# Mutating a minibinder against a GTP cyclohydrolase 1 type 2 homolog

The target, a GTP cyclohydrolase 1 type 2 homolog from Bacteroidota: MKIKEIVSALERFAPLPLQDGFDNAGLQIGLTDAEATGALLCLDVTEAVLDEAIALGFNLVVSHHPLIFKGYKSITGKDYVERCMLKAIKNDIVIYSAHTNLDNAEWG

The starting 79-residue minibinder: DEELPIVFRIERDDEDEEDENGKKKYDYGSFPLPMKKGEKGAEEFLKNFHLLVKAYKSGKSANDRIRKVKEAMEKIRNQ

Predicted starting complex, target first:
């Protein structure tokens, strides 16, 4: 099952337009054509989360809180967000956020 | 054979605890939640993720959050 198929299914049940105006839910980083090997679910993306995903051999991380909340003019590892972006890229890990779109979804 | 391995990871918020060697104690819960491949499996997975997030957010301490997540996991397993 490709990661893009998982992302498409998630967005059918928690559509991105449901997110609050301040939010940046959805795909954060990575290429979704790869076959999914496993997923690590978390509240917040940290380097420890990514290290665990690497150790498990998982190439998808789904977080509740978005990793990226602003535009970046450079990515050089200056803060934890940039270091997480670099680590995910170097290890072919896709990061996706289901945030307020998830909170606002209806399913009973 | 038709499942994607998925683990729900939570972190303990007890940042001030150190072990007997002065190293920071990191304790977290890792809870297997395999997803059946396909659209129905992804829907069920997302429902379960949402339930676990709500359980986690309802906790008032690291131990309470882990307990709340364990309770939600039991509910999911008993479906």
């Amino acid at each position: 099952m490709k990661i893009k198929e998982i992302v498409s299914a998630l967005e059918r049940f928690a559509p991105l337009p449901l997110q609050d105006g301040f939010d940046n839910a959805g795909l954060q980083i990575g290429l979704t054509d790869a076959e999914a090997t496993g997923a690590l679910l978390c509240l917040d993306v940290t380097e420890a989360v990514l290290d665990e995903a690497i150790a498990l051999g998982f190439n998808l991380v789904v977080s509740h809180h978005p990793l990226i909340f602003k535009g970046y003019k450079s990515i050089t590892g200056k803060d934890y967000v940039e270091r997480c972006m670099l680590k995910a890229i170097k290890n072919d890990i896709v990061i996706y956020s289901a945030h307020t779109n998830l909170d606002n979804a209806e399913w009973g | 054979d038709e499942e994607l391995p998925i683990v729900f990871r939570i972190e303990r918020d007890d940042e001030d605890e150190e072990d007997e060697n002065g190293k920071k104690k990191y304790d977290y819960g890792s809870f297997p939640l395999p997803m059946k491949k396909g659209e129905k499996g992804a829907e069920e997975f997302l429902k379960n993720f949402h339930l676990l997030v709500k359980a986690y957010k309802s906790g008032k301490s690291a131990n309470d959050r882990i307990r709340k997540v364990k309770e939600a996991m039991e509910k999911i397993r008993n479906q």

The binder's first strand pairs with a target strand through backbone hydrogen bonds to Ala39 and Leu41. Its first helix covers a largely hydrophobic target surface that includes Leu10, Phe13, Leu41, Val62 and Leu102, with the target's charged Arg12, Glu52 and Asp103 around the edges. All structures and binding effects here are computed, and it would take experiments to confirm them.

Each variant is built on the current lead, meaning the best design so far. Mutations are always in the binder, and target residues are labelled as such.

## Aspartate in place of Tyr28, glycine in place of Glu39

Tyr28, in a loop, only grazes target Glu52, while Glu39 on the first helix forms a salt bridge with target Arg12. For this variant, the predicted affinity holds about steady, so the starting design stays. Asp28 has no lasting contact and Gly39 just brushes target Phe13. The lost salt bridge seems to be worth little, as is common for ion pairs near water.

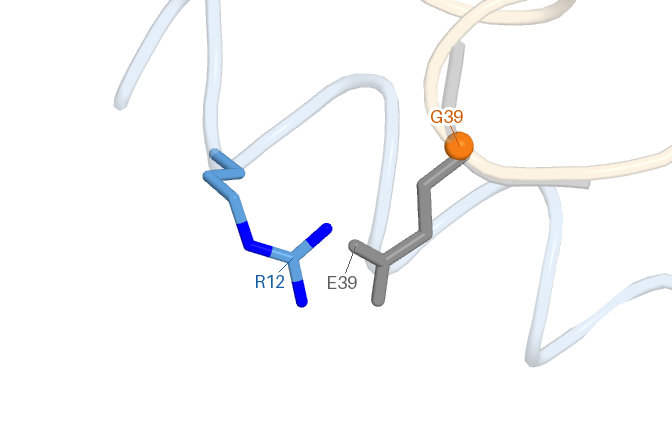
Glycine in place of Glu39 near target Arg12, with the old side chain gray, the new residue orange and the target blue. Only one of the repeated predictions is pictured each time, with dashes for its possible hydrogen bonds; the discussion ignores those that don't recur across predictions.

## Glutamate in place of Ile6, proline in place of Phe8, glutamine in place of Lys37

On the first strand, Ile6 rests against target Ala39 and Leu41, and Phe8 against target Leu41 and Leu43. Lys37, in a loop, touches target Met1. With these mutations in place, predicted binding falls. The binder adopts a different pose in which none of the new residues keeps a contact. Proline lacks a backbone NH and glutamate suits a greasy surface poorly, so either could upset the strand pairing.

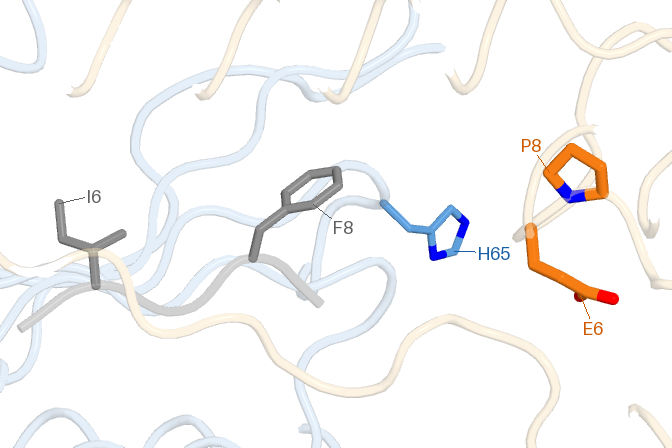
Proline in place of Phe8 and glutamate in place of Ile6, with target His65 and the old binder overlaid on the new pose.

## Lysine in place of Pro5, leucine in place of Tyr56

Pro5 nestles against target Thr37, Gly38 and Phe58 and shares a backbone hydrogen bond with target Ala39. Tyr56, on the first helix, meets target Leu43. When both mutations are introduced, the modelled complex is weaker. Lys5 keeps only the backbone bond and target Phe58. Leu56 still reaches target Leu43, but binder Phe8 no longer does. Thinner packing at either site could be responsible.

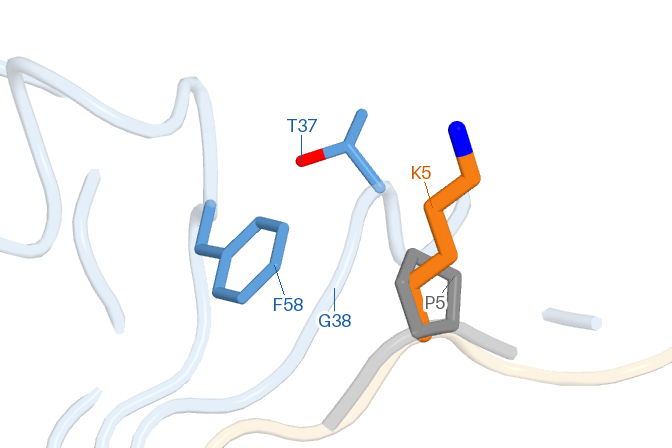
Lysine in place of Pro5, beside target Thr37, Gly38 and Phe58.

## Phenylalanine in place of Lys37, tyrosine in place of Lys47, isoleucine in place of Tyr56

The old residues touch target Met1, Trp107 and Leu43, respectively. Versus the current lead, this variant is predicted to bind about equally well, and it is not kept. Those contacts survive and Phe37 adds target Ile6, but binder Ile6 and Phe8 lose some packing. The gains and losses may cancel.

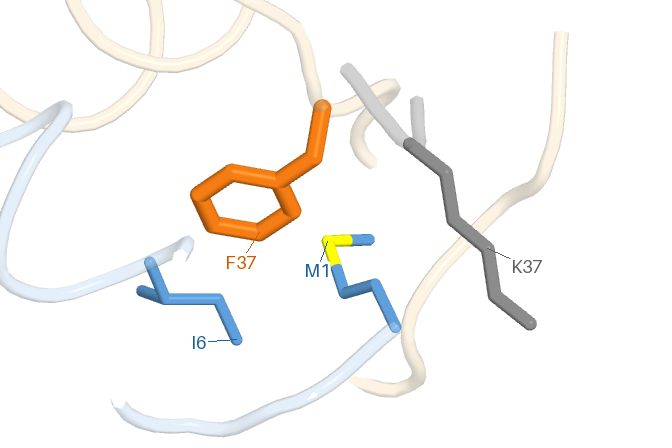
Phenylalanine in place of Lys37, beside target Met1 and Ile6.

## Glutamine in place of Pro5, phenylalanine in place of Lys37

Pro5 lies against target Thr37, Gly38 and Phe58, and Lys37 against target Met1. For this pair, the computed affinity declines. Gln5 gives up target Thr37 and Gly38, while Phe37 again adds target Ile6. Since the previous variant tolerates Phe37, glutamine is the likelier cause, though it is not tested alone.

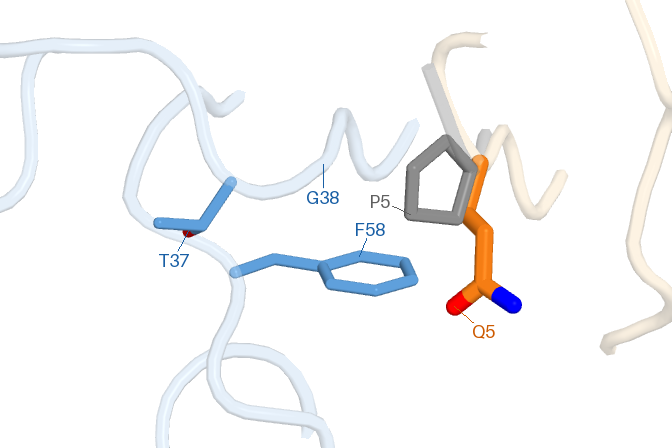
Glutamine in place of Pro5, beside target Thr37, Gly38 and Phe58.

## Arginine in place of Pro32, lysine in place of Ala42

Pro32, on the second strand, has no stable contact, and Ala42 on the first helix only skims target Ala9 and Leu10. With Arg32 and Lys42 in place, predicted binding rises sharply, and this becomes the current lead.

Lys42 lies along target Met1 and forms a salt bridge with target Glu5. The pose shifts: binder Tyr28 now hydrogen-bonds to target Glu52 and binder Phe45 meets target Met1 and Ile6, while the first strand sheds some packing. Lysine plausibly anchors the helix in this new position. Arg32 makes no steady contact but could contribute indirectly, since removing proline can regularize a strand.

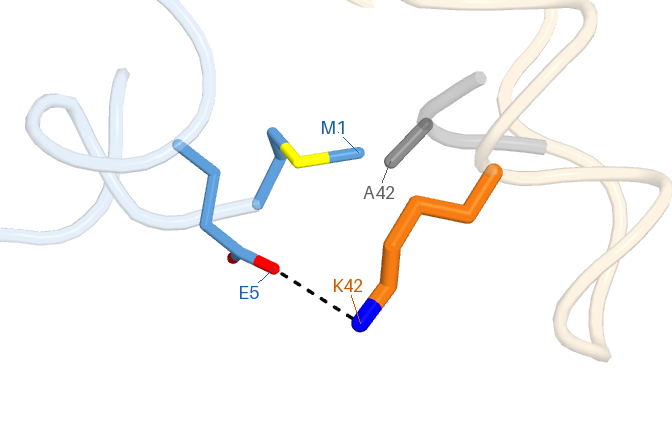
Lysine in place of Ala42, with target Met1 and Glu5 and the old binder overlaid on the new pose.

## Tyrosine in place of Pro5, tryptophan in place of Tyr56

Pro5 retains its original contacts, while Tyr56 now sits against target Leu41 and Cys42 and hydrogen-bonds to the backbone of target Leu43. When these larger rings are introduced, the predicted complex is much weaker. Tyr5 loses target Thr37 and Gly38. Trp56 spreads onto target Ser63 and His64 but lacks the hydrogen bond, and binder Val53 and Arg65 lose contacts. The added bulk may push its neighbours off the target.

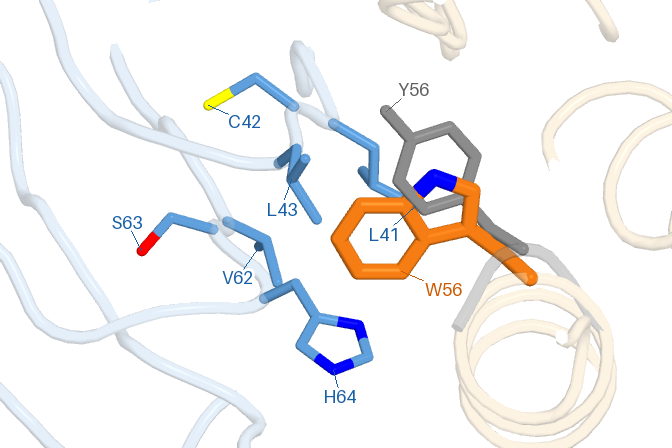
Tryptophan in place of Tyr56, among target Leu41, Cys42, Leu43, Val62, Ser63 and His64.

## Methionine in place of Lys42 and Phe45, leucine in place of Phe49

Lys42 pairs with target Glu5, Phe45 covers target Met1 and Ile6, and Phe49 reaches target Ile6, Leu10, Ala39 and Val62. Versus the current lead, this variant is expected to bind far worse. The pose shifts, leaving Met42 on target Met1, Ile6 and Ala9, Met45 hardly engaged, and Leu49 on target Leu41 and Leu102. Losing the charge, the aromatic rings or both probably unseats the helix.

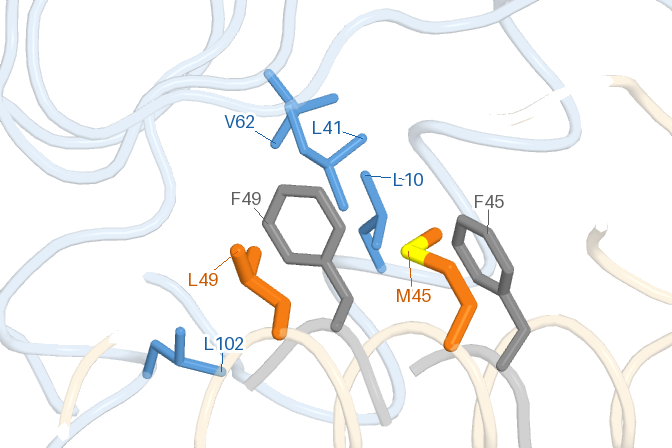
Leucine in place of Phe49 and methionine in place of Phe45, with target Leu10, Leu41, Val62 and Leu102 and the old binder overlaid on the new pose.

## Arginine in place of Pro34, methionine in place of Lys57

Pro34, on the second strand, has no lasting contact. Lys57, on the first helix, touches target His64 and hydrogen-bonds to the backbone of target Ala98. For this variant, the predicted affinity improves, and both mutations carry forward. Met57 settles across target Val62, Ser63 and His64, and binder Glu2 gains a hydrogen bond to the backbone of target Met1. A flexible, uncharged side chain may suit this partly nonpolar patch better. Arg34 stays clear of the target, though an indirect effect is possible.

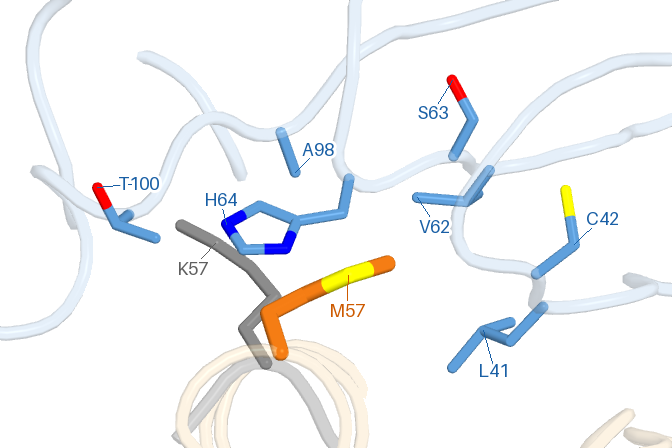
Methionine in place of Lys57, among target Leu41, Cys42, Val62, Ser63, His64, Ala98 and Thr100.

## Glutamine in place of Pro5, tryptophan in place of Leu52

Pro5 still contacts target Thr37, Gly38 and Phe58, and Leu52 on the first helix grazes target Leu41. With Gln5 and Trp52 in place, computed binding falls steeply. Gln5 loses target Thr37 and Gly38, Trp52 finds no steady partner, and binder Glu43 loses its salt bridge to target Arg12. Glutamine is again a suspect, but bulky tryptophan could also disturb the helix.

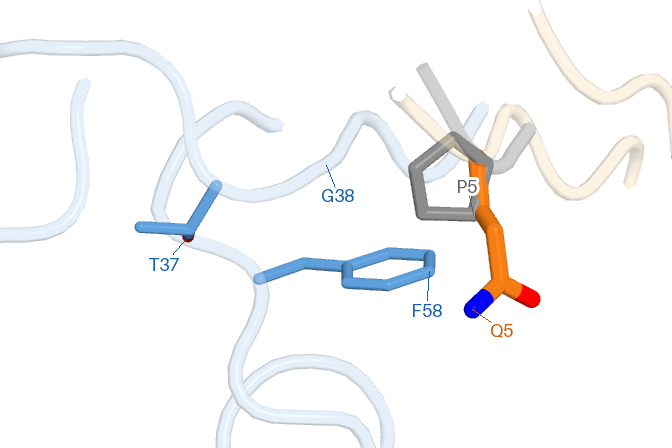
Glutamine in place of Pro5, with target Thr37, Gly38 and Phe58.

## Lysine in place of Pro5, methionine in place of Leu51

Pro5 has the same partners as before, and Leu51 on the first helix has none. When these mutations are introduced, the modelled complex is about as tight, and the current lead stands. Met51 stays out of the interface. Lys5 keeps the backbone bond and target Phe58 but loses target Thr37 and Gly38, so that loss alone cannot explain the earlier declines.

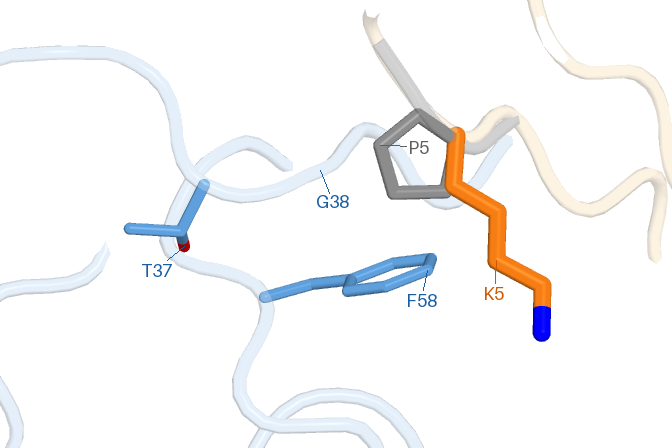
Lysine in place of Pro5, with target Thr37, Gly38 and Phe58.

## Phenylalanine in place of Tyr56, asparagine in place of Ser61

In this lead, Tyr56 touches target Leu41 and Cys42 and hydrogen-bonds to that leucine's backbone. Ser61 sits in a loop without stable contacts. Versus the current lead, the variant is predicted to bind about equally well and is not adopted. Phe56 preserves the packing and Asn61 adds no contact, suggesting that the tyrosine hydroxyl is dispensable.

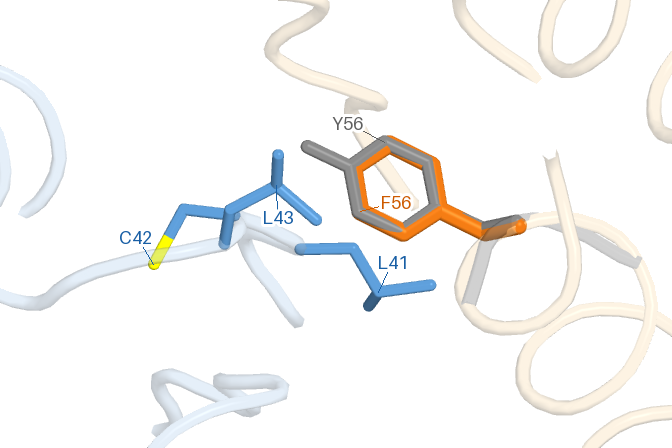
Phenylalanine in place of Tyr56, beside target Leu41, Cys42 and Leu43.

## Proline in place of Gly29, tyrosine in place of Phe31, phenylalanine in place of Tyr56

Neither Gly29, in a loop, nor Phe31, on the second strand, steadily engages the target, while Tyr56 lies on target Leu41 and Cys42. For this variant, the computed affinity improves, making it the current lead.

Phe56 now reaches target Leu43 as well, and binder Val53 gains target Leu41. Pro29 and Tyr31 remain outside the interface. Because Phe56 brings no predicted gain in the previous variant, they may help indirectly, perhaps with proline stiffening the loop next to binder Tyr28. The contacts do not settle this.

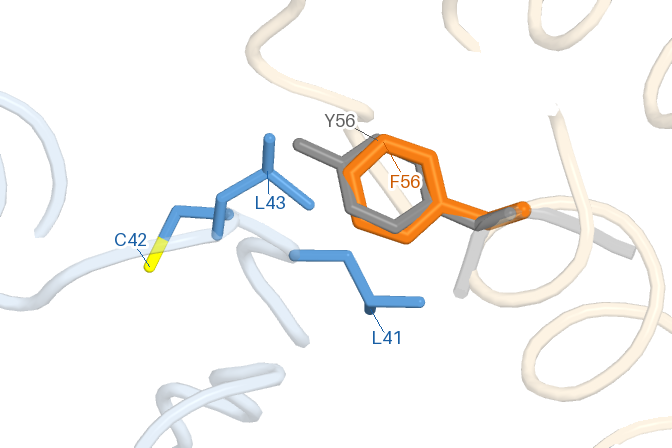
Phenylalanine in place of Tyr56, with target Leu41, Cys42 and Leu43.

## Glutamine in place of Phe8, proline in place of Lys47

Phe8 leans on target Leu41, and Lys47 only brushes target Phe13. With Gln8 and Pro47 in place, predicted binding drops sharply. Neither holds a contact, and the pose shifts, costing binder Leu4 and Pro5 some packing. A polar residue on the hydrophobic strand face and a proline within the helix are both plausible causes.

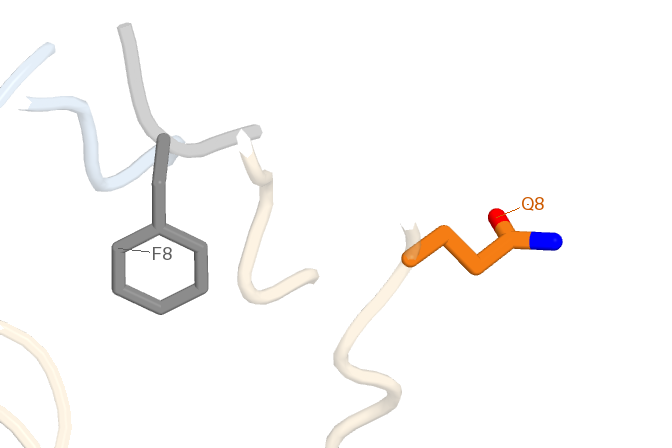
Glutamine in place of Phe8, with the old binder overlaid on the new pose and no target residue near enough to draw.

## Methionine in place of Phe8, histidine in place of Tyr28

Phe8 touches target Leu41, while Tyr28 both rests on and hydrogen-bonds to target Glu52. When this pair is introduced, the predicted complex is weaker. Met8 still meets target Leu41 and His28 keeps the hydrogen bond, but neither His28 nor binder Arg9 packs against target Glu52. The fit there may be looser, or methionine may be a poor substitute for the ring.

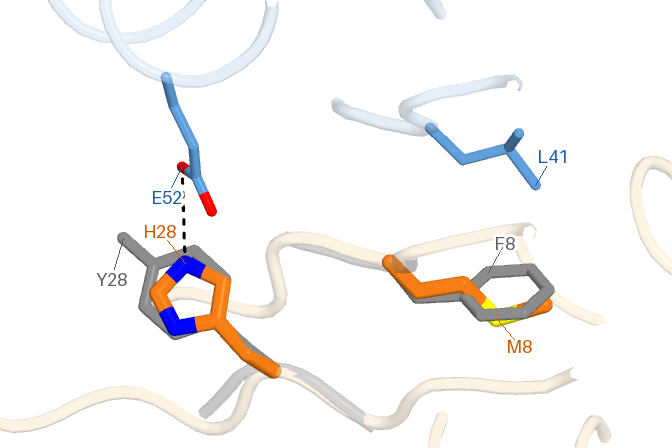
Histidine in place of Tyr28 and methionine in place of Phe8, with target Leu41 and Glu52.

## Methionine in place of Arg9, leucine in place of Lys42

Arg9, on the first strand, forms a salt bridge with target Glu52, as Lys42 does with target Glu5. Versus the current lead, this variant is expected to bind far worse. Met9 keeps the backbone bond to target Leu41 and touches target Leu40, Val49 and Glu52, while Leu42 moves onto target Ile6 and Ala9 in a shifted pose. Hydrophobic contact apparently cannot replace the lost charge pairing.

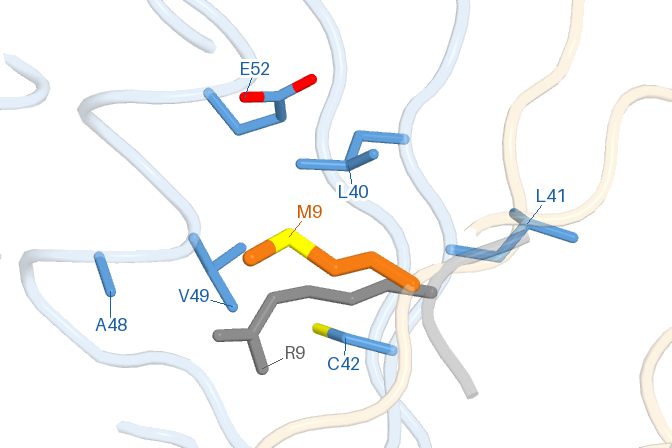
Methionine in place of Arg9, among target Leu40, Leu41, Cys42, Ala48, Val49 and Glu52.

## Phenylalanine in place of Arg9, isoleucine in place of Phe56

Arg9 touches target Val49 and pairs with target Glu52, and Phe56 spans target Leu41, Cys42 and Leu43. For this variant, the modelled affinity declines. Phe9 adds target Leu40 and Ala48, but target Glu52 loses both the salt bridge and its hydrogen bond from binder Tyr28. Ile56 reaches only target Leu41. Either mutation could matter, although Ile56 is tolerated in an earlier variant of the starting design.

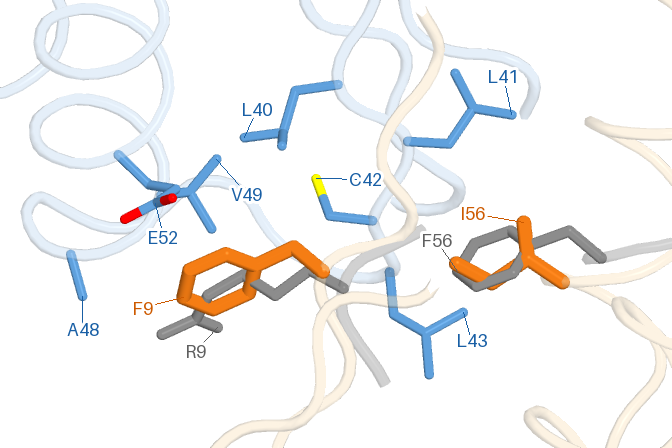
Phenylalanine in place of Arg9 and isoleucine in place of Phe56, with target Leu40 to Leu43, Ala48, Val49 and Glu52.

## Leucine in place of Lys42, lysine in place of Met57

Lys42 engages target Met1 and Glu5, and Met57 covers target Val62, Ser63 and His64. With Leu42 and Lys57 in place, predicted binding falls a long way. Leu42 touches target Met1, Ile6 and Ala9, while Lys57 recovers its starting bonds to target His64 and Asp103. As in every variant that removes Lys42, the pose shifts and binder Tyr28 lets go of target Glu52, which supports an anchoring role for that lysine.

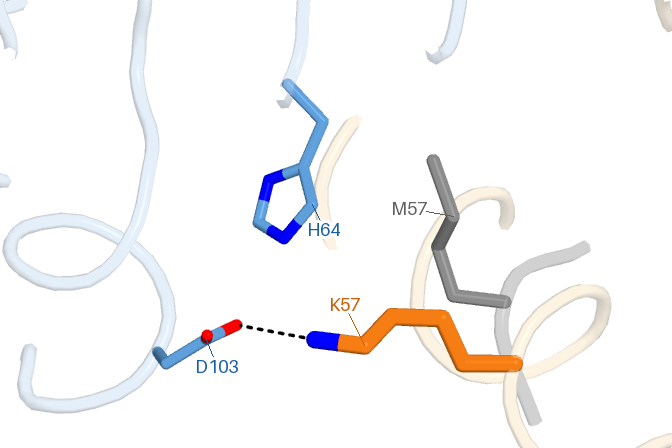
Lysine in place of Met57, with target His64 and Asp103 and the old binder overlaid on the new pose.

## The final design and what the predictions favor

The best design carries Pro29, Tyr31, Arg32, Arg34, Lys42, Phe56 and Met57. It is predicted to bind far better than the start, with a confidently modelled interface.

Its sequence: DEELPIVFRIERDDEDEEDENGKKKYDYPSYRLRMKKGEKGKEEFLKNFHLLVKAFMSGKSANDRIRKVKEAMEKIRNQ

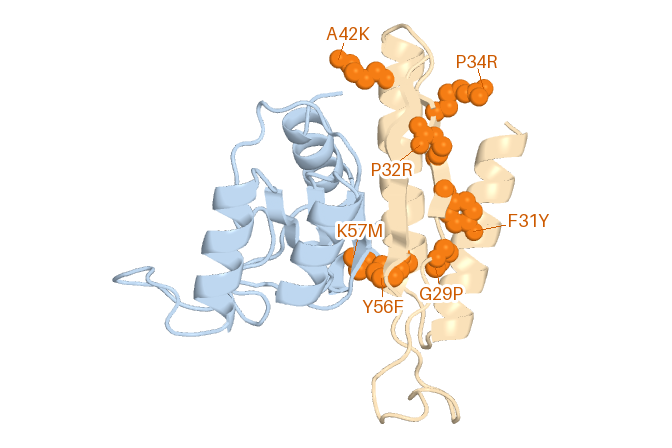
The final complex, with the target pale blue, the binder pale orange and the side chains that differ from the start as orange spheres.

The predictions favor a binder strand that pairs with target Ala39 and Leu41 through the backbone of positions 5, 7 and 9, supported by nonpolar Val7 and Phe8. Proline is the safest choice at position 5, though lysine is tolerated in one background. On the helix, they favor aromatic rings at 45, 49 and 56, with no need for a hydroxyl at 56, and methionine at 57.

Around this hydrophobic centre, they favor positive charges, with Lys42 facing target Glu5, and Arg9, assisted by Tyr28, facing target Glu52. They disfavor swapping those charges for hydrophobic residues, putting polar residues at 6 or 8, adding proline at 8 or 47, and placing tryptophan at 52 or 56. Every variant combines mutations, so each of these preferences remains an inference.